# Nanobody design against a RelE/ParE family toxin

The target is a bacterial type II toxin-antitoxin system toxin of the RelE/ParE family.

Target sequence: MTPVRFLRDAQRELVETARYYERCSSGLGGSFLDEIARVVEFLSNHPEAGRPLGSGYRRLLAQRFPYALIYRVTDKGVICVAVAHARRDPGYWRRRNRRST

Starting nanobody, numbered sequentially along the chain: QVQLQESGGGLVQAGDSLRLSCAASGRTFNIRDMGWFRQAPGKEREFVAGIILALNLTHYADFVKGRFTISRDNVKNTVYLQMNSLKPEDTAVYYCAAADRVSYNSNAGSWDYWGQGTQVTVSS

Modelled complex:
Amino acid sequence: MTPVRFLRDAQRELVETARYYERCSSGLGGSFLDEIARVVEFLSNHPEAGRPLGSGYRRLLAQRFPYALIYRVTDKGVICVAVAHARRDPGYWRRRNRRST
Amino acid sequence: QVQLQESGGGLVQAGDSLRLSCAASGRTFNIRDMGWFRQAPGKEREFVAGIILALNLTHYADFVKGRFTISRDNVKNTVYLQMNSLKPEDTAVYYCAAADRVSYNSNAGSWDYWGQGTQVTVSS
């Protein structure tokens, strides 16, 4: 299984989105994070499954929530750079590579 | 069918550090979330810290203010609570908890399994 980790900005997006859903309905934040956990498990077994976005990035949509993992595959594993709403401006996350690994 | 066993509690002085451990056994393959709660005499049980295992994502109650850190052993079904800069108001029974779903909600009712608790007493 290939390791999957999140950049700090992507972790912040996970938390903010979970808080948003929890305000909508009790338990929905947990459901969102559970879905992301399932996507991470799938990626650890199928790192090339996401749609290529160029420059080594890939995009994999969650099934139950309108969010995608934006990631790249490295020698040491998968690095998720963003947890992005499907309708958000494409590419807003591209500057994140310059801040951390 | 999940058993949780806390250890590491005791009596310490204000300003000291203490590390709690929680070992999970039994049917642990379905556990998705682990965390710590505490209960002081006369008060309701309150959330302290949690970790979502598949995401390695930690979260904390506001009163922690960076003093406590939850972590886990990569090989064992064990989580830890490192407690630094302890204060007398941290005196409580500390409970390990686990859930078969991501229990991001800090409400105790969302957690499926509980340990027996370990006493932490901080004297001034």

All structures and binding changes here are computational predictions, not experimental observations.

## CDR3 and CDR1 along the target's helices

Round 1 mutates the binder's CDR3 with Asn105Tyr, and predicted binding is essentially unchanged. Asn105 only grazes the target's Glu22 and Ser26, whereas the tyrosine rests against Glu22 and Gly29. The extra contact brings no evident benefit, so the starting design remains the reference, the best design so far.

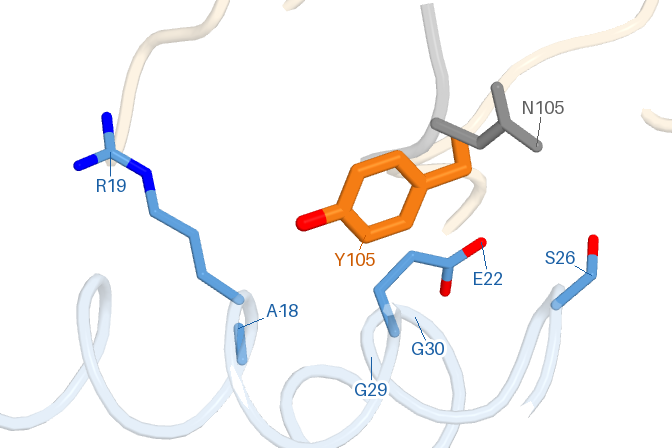
Asn105Tyr near the target's Glu22, Ser26 and Gly29, with the old side chain in gray, the new one in orange and target residues in blue. In every panel, a dashed line is a polar contact in that particular model; the text follows the consensus of the predictions, so the two can differ.

Round 2 makes Asp33Glu in CDR1, a predicted gain that becomes the reference. Neither side chain holds a steady contact with the target, but other binder residues gain some. Arg32, initially paired with the target's Asp34, now lies against Glu41 and forms a salt bridge there. Val102 adds a backbone hydrogen bond to the target's Asp34, and Tyr104 meets its Gly30. The effect is probably indirect, through how the loops settle.

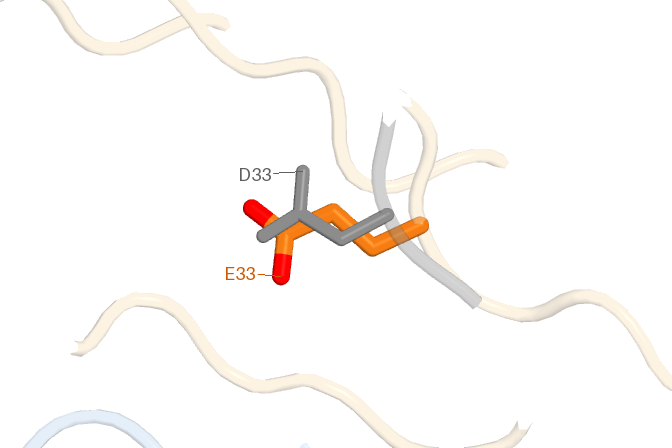
Asp33Glu, with no target residue close enough to draw.

In round 3, Arg32Leu and Ala54Ser together bring a large predicted loss and are dropped. The variant has no reliable placement on the target. Leucine cannot keep the salt bridge to the target's Glu41, and serine puts a hydroxyl where alanine met the target's nonpolar Ala37. Either could be responsible.

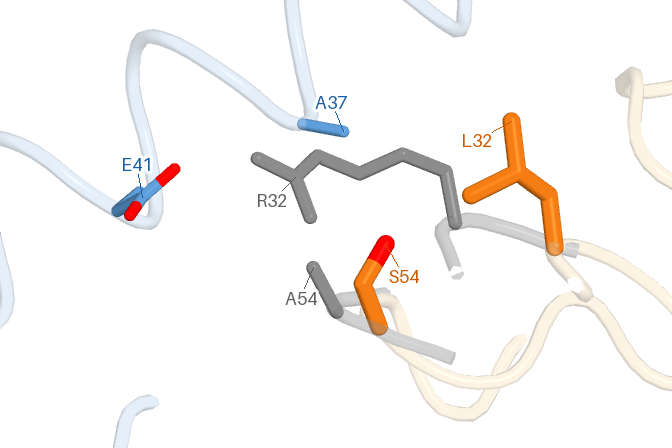
Ala54Ser and Arg32Leu beside the target's Ala37 and Glu41.

Round 4 pairs Arg32Lys with Ser103Val for a predicted gain, and both enter the reference. Lysine keeps the salt bridge to the target's Glu41, though without arginine's packing against it. Valine, like the serine before it, only brushes the target's Gly30. These contacts do not explain the gain or show which mutation supplies it.

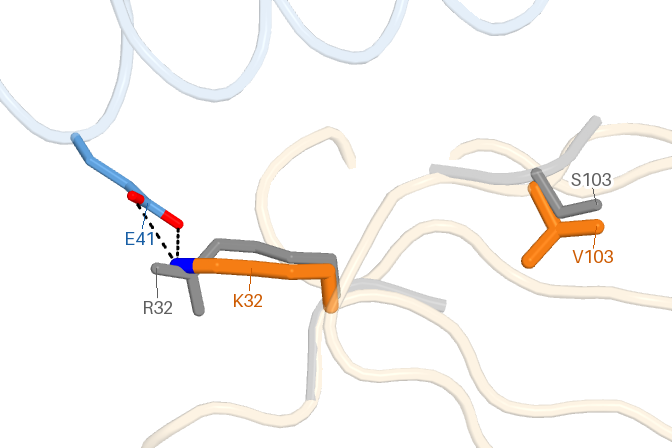
Arg32Lys and Ser103Val, with the target's Glu41.

## CDR2 and the surface around the target's Leu33

Round 5 combines Lys32His, Ala54Leu, Leu55Arg and Leu57Phe. The result is a large predicted loss with no dependable binding pose, and the reference stands. In the reference, the binder's Leu55 sits among the target's Phe6, Leu33, Ile36, Ala37 and Val40, a hydrophobic patch likely to suit arginine poorly. Larger side chains at binder positions 54 and 57 may also crowd the site, and histidine, being mostly uncharged, is a weak substitute for lysine.

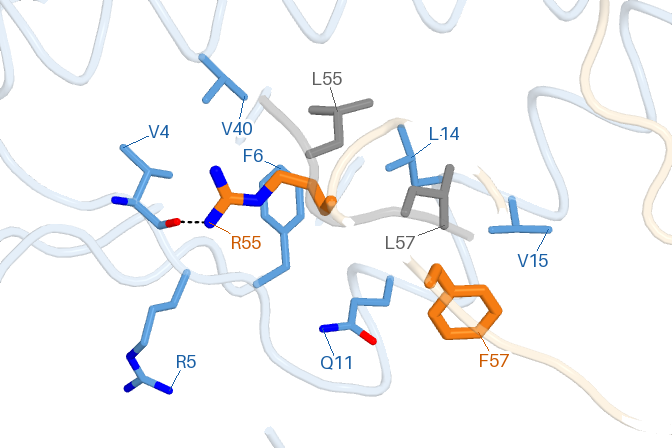
Leu55Arg and Leu57Phe among target residues including Phe6, Gln11, Val15 and Val40.

Ile52Thr, alone in round 6, gives a predicted loss and is not kept. Isoleucine presses against the target's Leu33, while the smaller, more polar threonine makes no lasting contact. This suggests that the position needs enough hydrocarbon to reach that leucine.

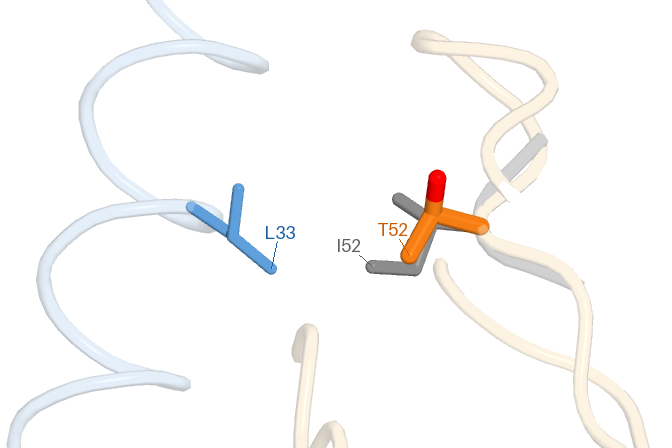
Ile52Thr next to the target's Leu33.

Round 7 introduces Ile52Gln, Leu55Asp, Leu57Glu and Tyr104Trp, and the predicted loss is large. No trustworthy pose emerges, and the set is discarded. All four original residues touch the target's Leu33. Three become polar or charged, and burying such groups against hydrocarbon costs them their hydrogen bonds to water. That is a plausible cause, although the tryptophan's share is unknown.

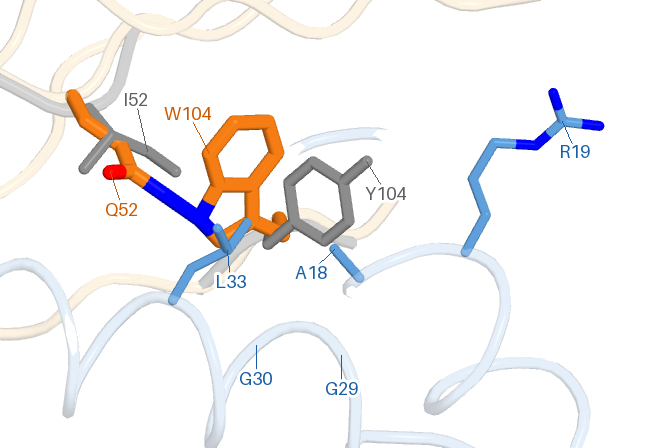
Tyr104Trp and Ile52Gln, laid onto the earlier design's pose, near the target's Ala18, Arg19, Gly30 and Leu33.

With Lys32Arg and Leu57Asn, round 8 shows a predicted loss, leaving the reference as it is. Arginine retains the salt bridge to the target's Glu41 but comes close to the like-charged Arg38. Asparagine trades leucine's packing on the target's Gln11, Val15 and Leu33 for a hydrogen bond to Gln11. Both charge repulsion and lost hydrophobic contact may contribute.

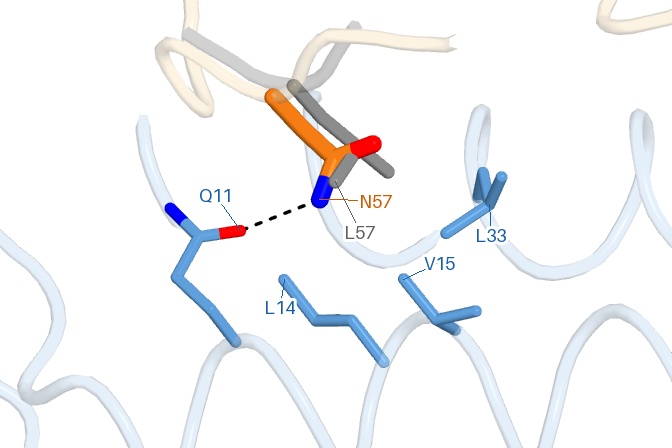
Leu57Asn with the target's Gln11, Leu14, Val15 and Leu33.

## The periphery of CDR3

Round 9 adds two acidic residues, Val103Glu and Gly109Glu, at a predicted loss, and neither is retained. Binder position 103 still only skims the target's Gly30, and position 109 has no stable contact either way. The contacts leave this result unexplained.

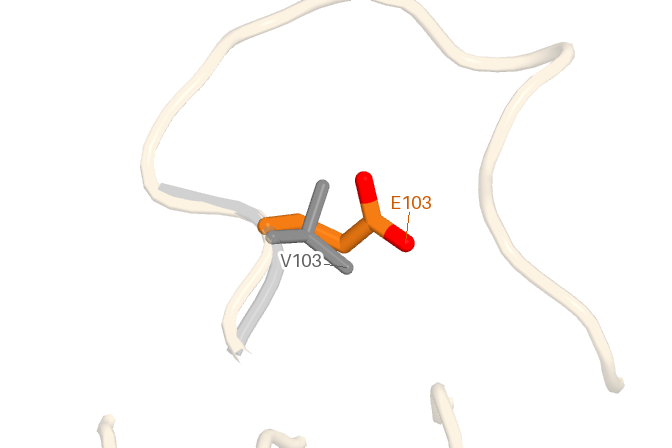
Val103Glu, with no target residue within drawing range.

Asp100Thr and Gly109Ala in round 10 make no appreciable difference to predicted binding, so the reference holds. Neither position engages the target steadily before or after, which fits their tolerance of this pair.

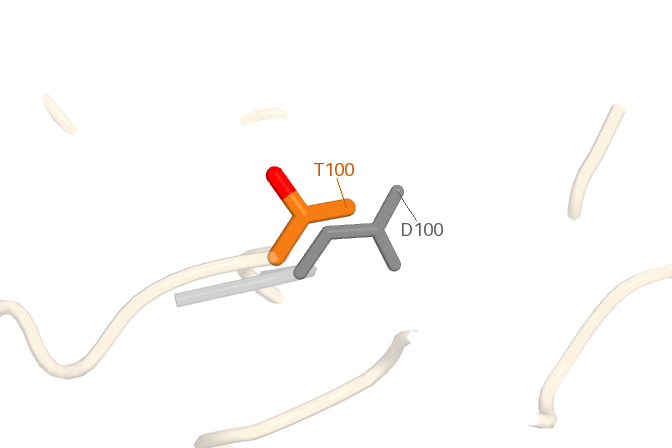
Asp100Thr, with no target residue near enough to show.

Round 11 tests Asn105Ser, which is neutral in the prediction and is not adopted. Neither residue keeps hold of the target. Taken with the tyrosine in round 1, this suggests that size matters little at binder position 105.

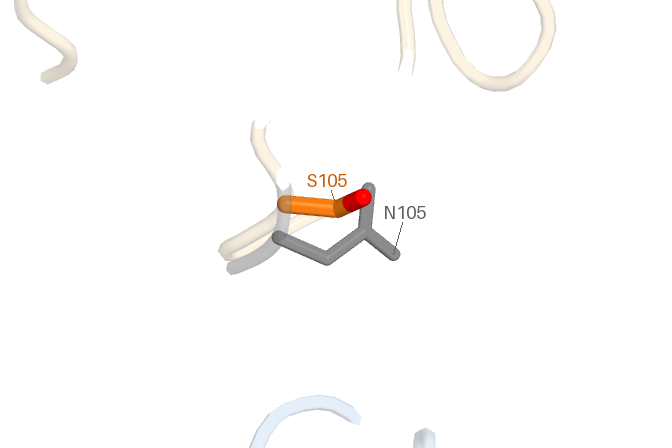
Asn105Ser, with no target residue close enough to appear.

## Around the target's Ala37, Val40 and Glu41

In round 12, Lys32Tyr leaves predicted binding about level, and lysine stays in the reference. The salt bridge gives way to packing on the target's Ala37 and Arg38 and hydrogen bonds to Arg38 and Glu41. The binder's Asp100 also gains a backbone hydrogen bond to Arg38, while its Ala54 loses touch with Glu41. The changes seem to balance, so a positive charge is apparently not essential here.

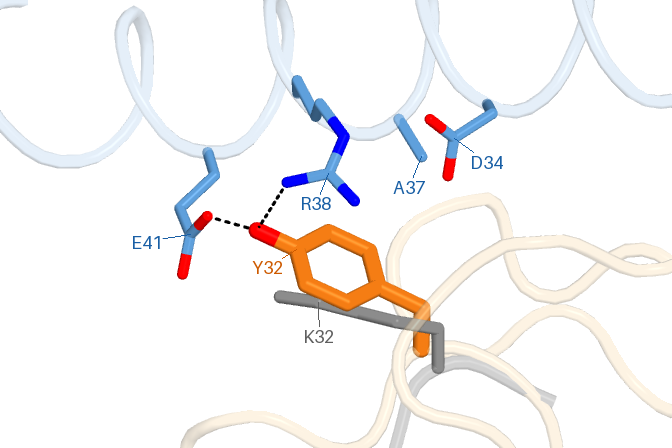
Lys32Tyr with the target's Asp34, Ala37, Arg38 and Glu41.

Round 13, Ala54Asp with Arg101Ser, produces a large predicted loss and is set aside. The binder no longer has a convincing pose. Its Ala54 lies against the target's Ala37 and Glu41, so aspartate would bring one negative charge up to another. Arg101 has only marginal contact with the target's Asp34, but removing it could still weaken electrostatic attraction.

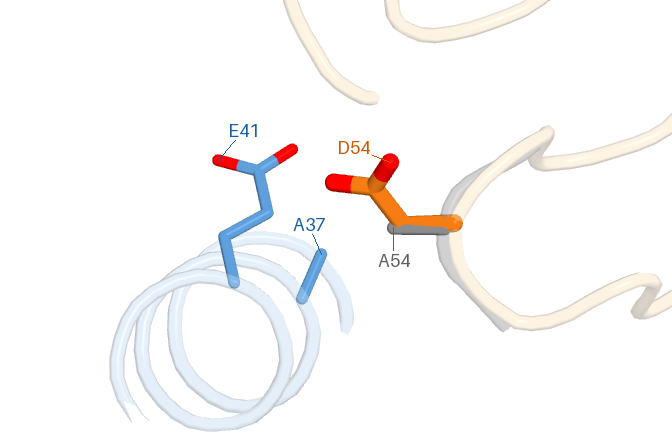
Ala54Asp, laid onto the earlier design's pose, beside the target's Ala37 and Glu41.

The conservative mutations of round 14, Ile52Val and Leu55Ile, yield a predicted loss and are not carried forward. Valine falls short of the target's Leu33, as threonine did. Isoleucine at position 55 keeps the target's Phe6 and Val40 but loses Leu33, Ile36 and Ala37, and a new contact from the binder's Val102 to the target's Gly30 does not compensate. Side-chain length and branching appear to matter as well as hydrophobicity.

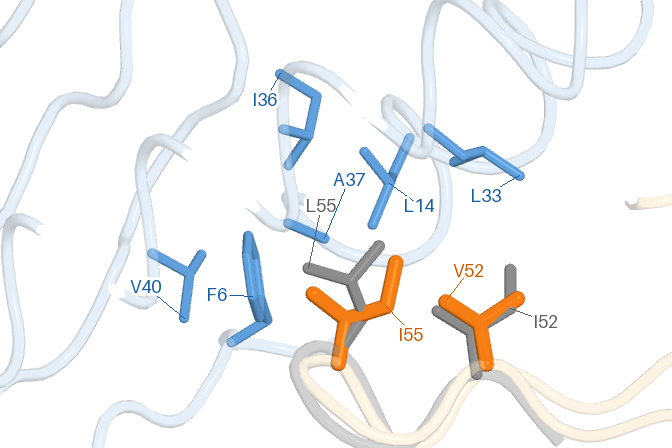
Leu55Ile and Ile52Val against the target's Phe6, Leu33, Ile36, Ala37 and Val40.

## The loops near the target's Gln11 and Gly30

Round 15 brings together Asn56Glu, Asp100Thr, Asn105Ser and Ser110Val for a predicted gain, and all four join the reference. Position 56 stays in glancing contact with the target's Gln11, and the others have no steady partner, so the contacts offer no explanation. Asp100Thr and Asn105Ser appeared in neutral rounds earlier, but no single mutation can be credited here.

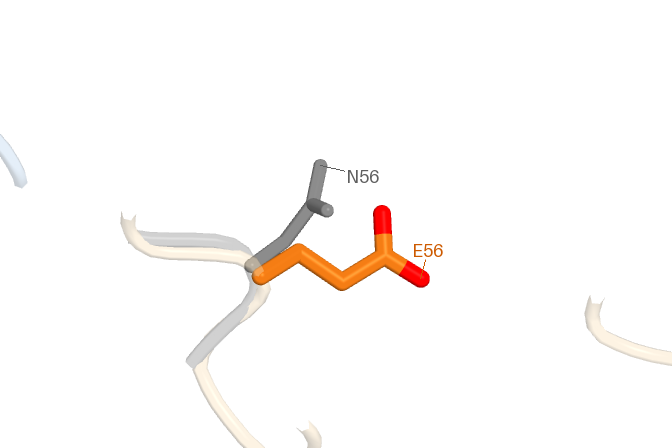
Asn56Glu, with no target residue near enough to draw.

A large predicted loss follows Asn30Gly, Leu57Ile, Val103Gly and Tyr104Arg in round 16, and the reference is unchanged. Isoleucine touches the target's Gln11 and Leu14 but gives up Val15 and Leu33, and arginine loses the tyrosine's contact with Leu33. Neither glycine makes firm contact. The pose shifts, separating the binder's Lys32 from the target's Glu41 and its Ala54 from Ala37 and Glu41. New contacts, binder Leu55 to target Leu14 and binder Arg101 to target Ser26, seem a poor exchange.

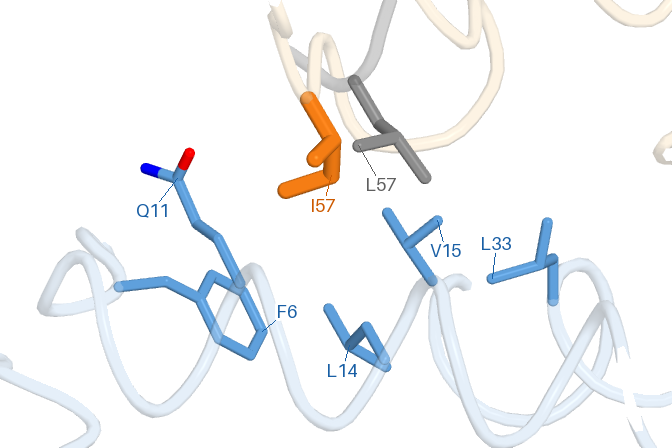
Leu57Ile among the target's Gln11, Leu14, Val15 and Leu33.

Round 17 makes Glu56Asp, Val103Pro, Ala108Pro and Gly109Ala, also a large predicted loss, and none is kept. Positions 56 and 103 lose their faint contacts, while 108 and 109 still have no steady ones. Elsewhere, the binder's Lys32 and Ala54 part from the target's Glu41, and its Val102 from the target's Leu33. Proline restricts the backbone, so two of them may reshape CDR3, though their effect is not isolated.

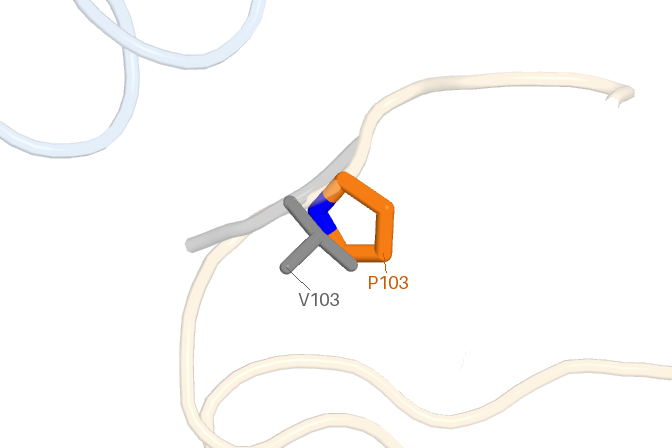
Val103Pro, with no target residue in range to be drawn.

## The interface as a whole

The best design is the reference from round 15, a large predicted gain over the start, with a confidently modelled interface. It carries Arg32Lys, Asp33Glu, Asn56Glu, Asp100Thr, Ser103Val, Asn105Ser and Ser110Val.

Final sequence: QVQLQESGGGLVQAGDSLRLSCAASGRTFNIKEMGWFRQAPGKEREFVAGIILALELTHYADFVKGRFTISRDNVKNTVYLQMNSLKPEDTAVYYCAAATRVVYSSNAGVWDYWGQGTQVTVSS

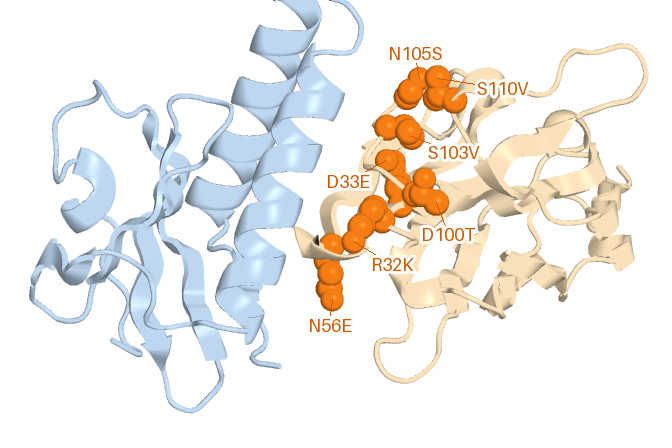
The final complex, with the target in pale blue, the binder in pale orange and side chains that differ from the start as orange spheres.

The predictions favor a closely fitted hydrophobic surface around the target's Leu33, supplied by the binder's Ile52, Leu55, Leu57, Val102 and Tyr104. Leu55 spans the patch that includes the target's Phe6, Ile36 and Val40, Leu57 covers Gln11 and Val15, and Val102 adds a backbone hydrogen bond to Asp34. Beside them, the predictions favor a small alanine at binder position 54 and, at position 32, a partner for the target's Glu41, either lysine's charge or tyrosine's hydroxyl.

They disfavor shortening Ile52 and, judging from combined mutations, putting polar, charged or differently branched residues in place of Leu55 and Leu57. An acid at binder position 54 and prolines in CDR3 also look risky. The predicted gains come from changes around this hydrophobic core that leave its residues intact.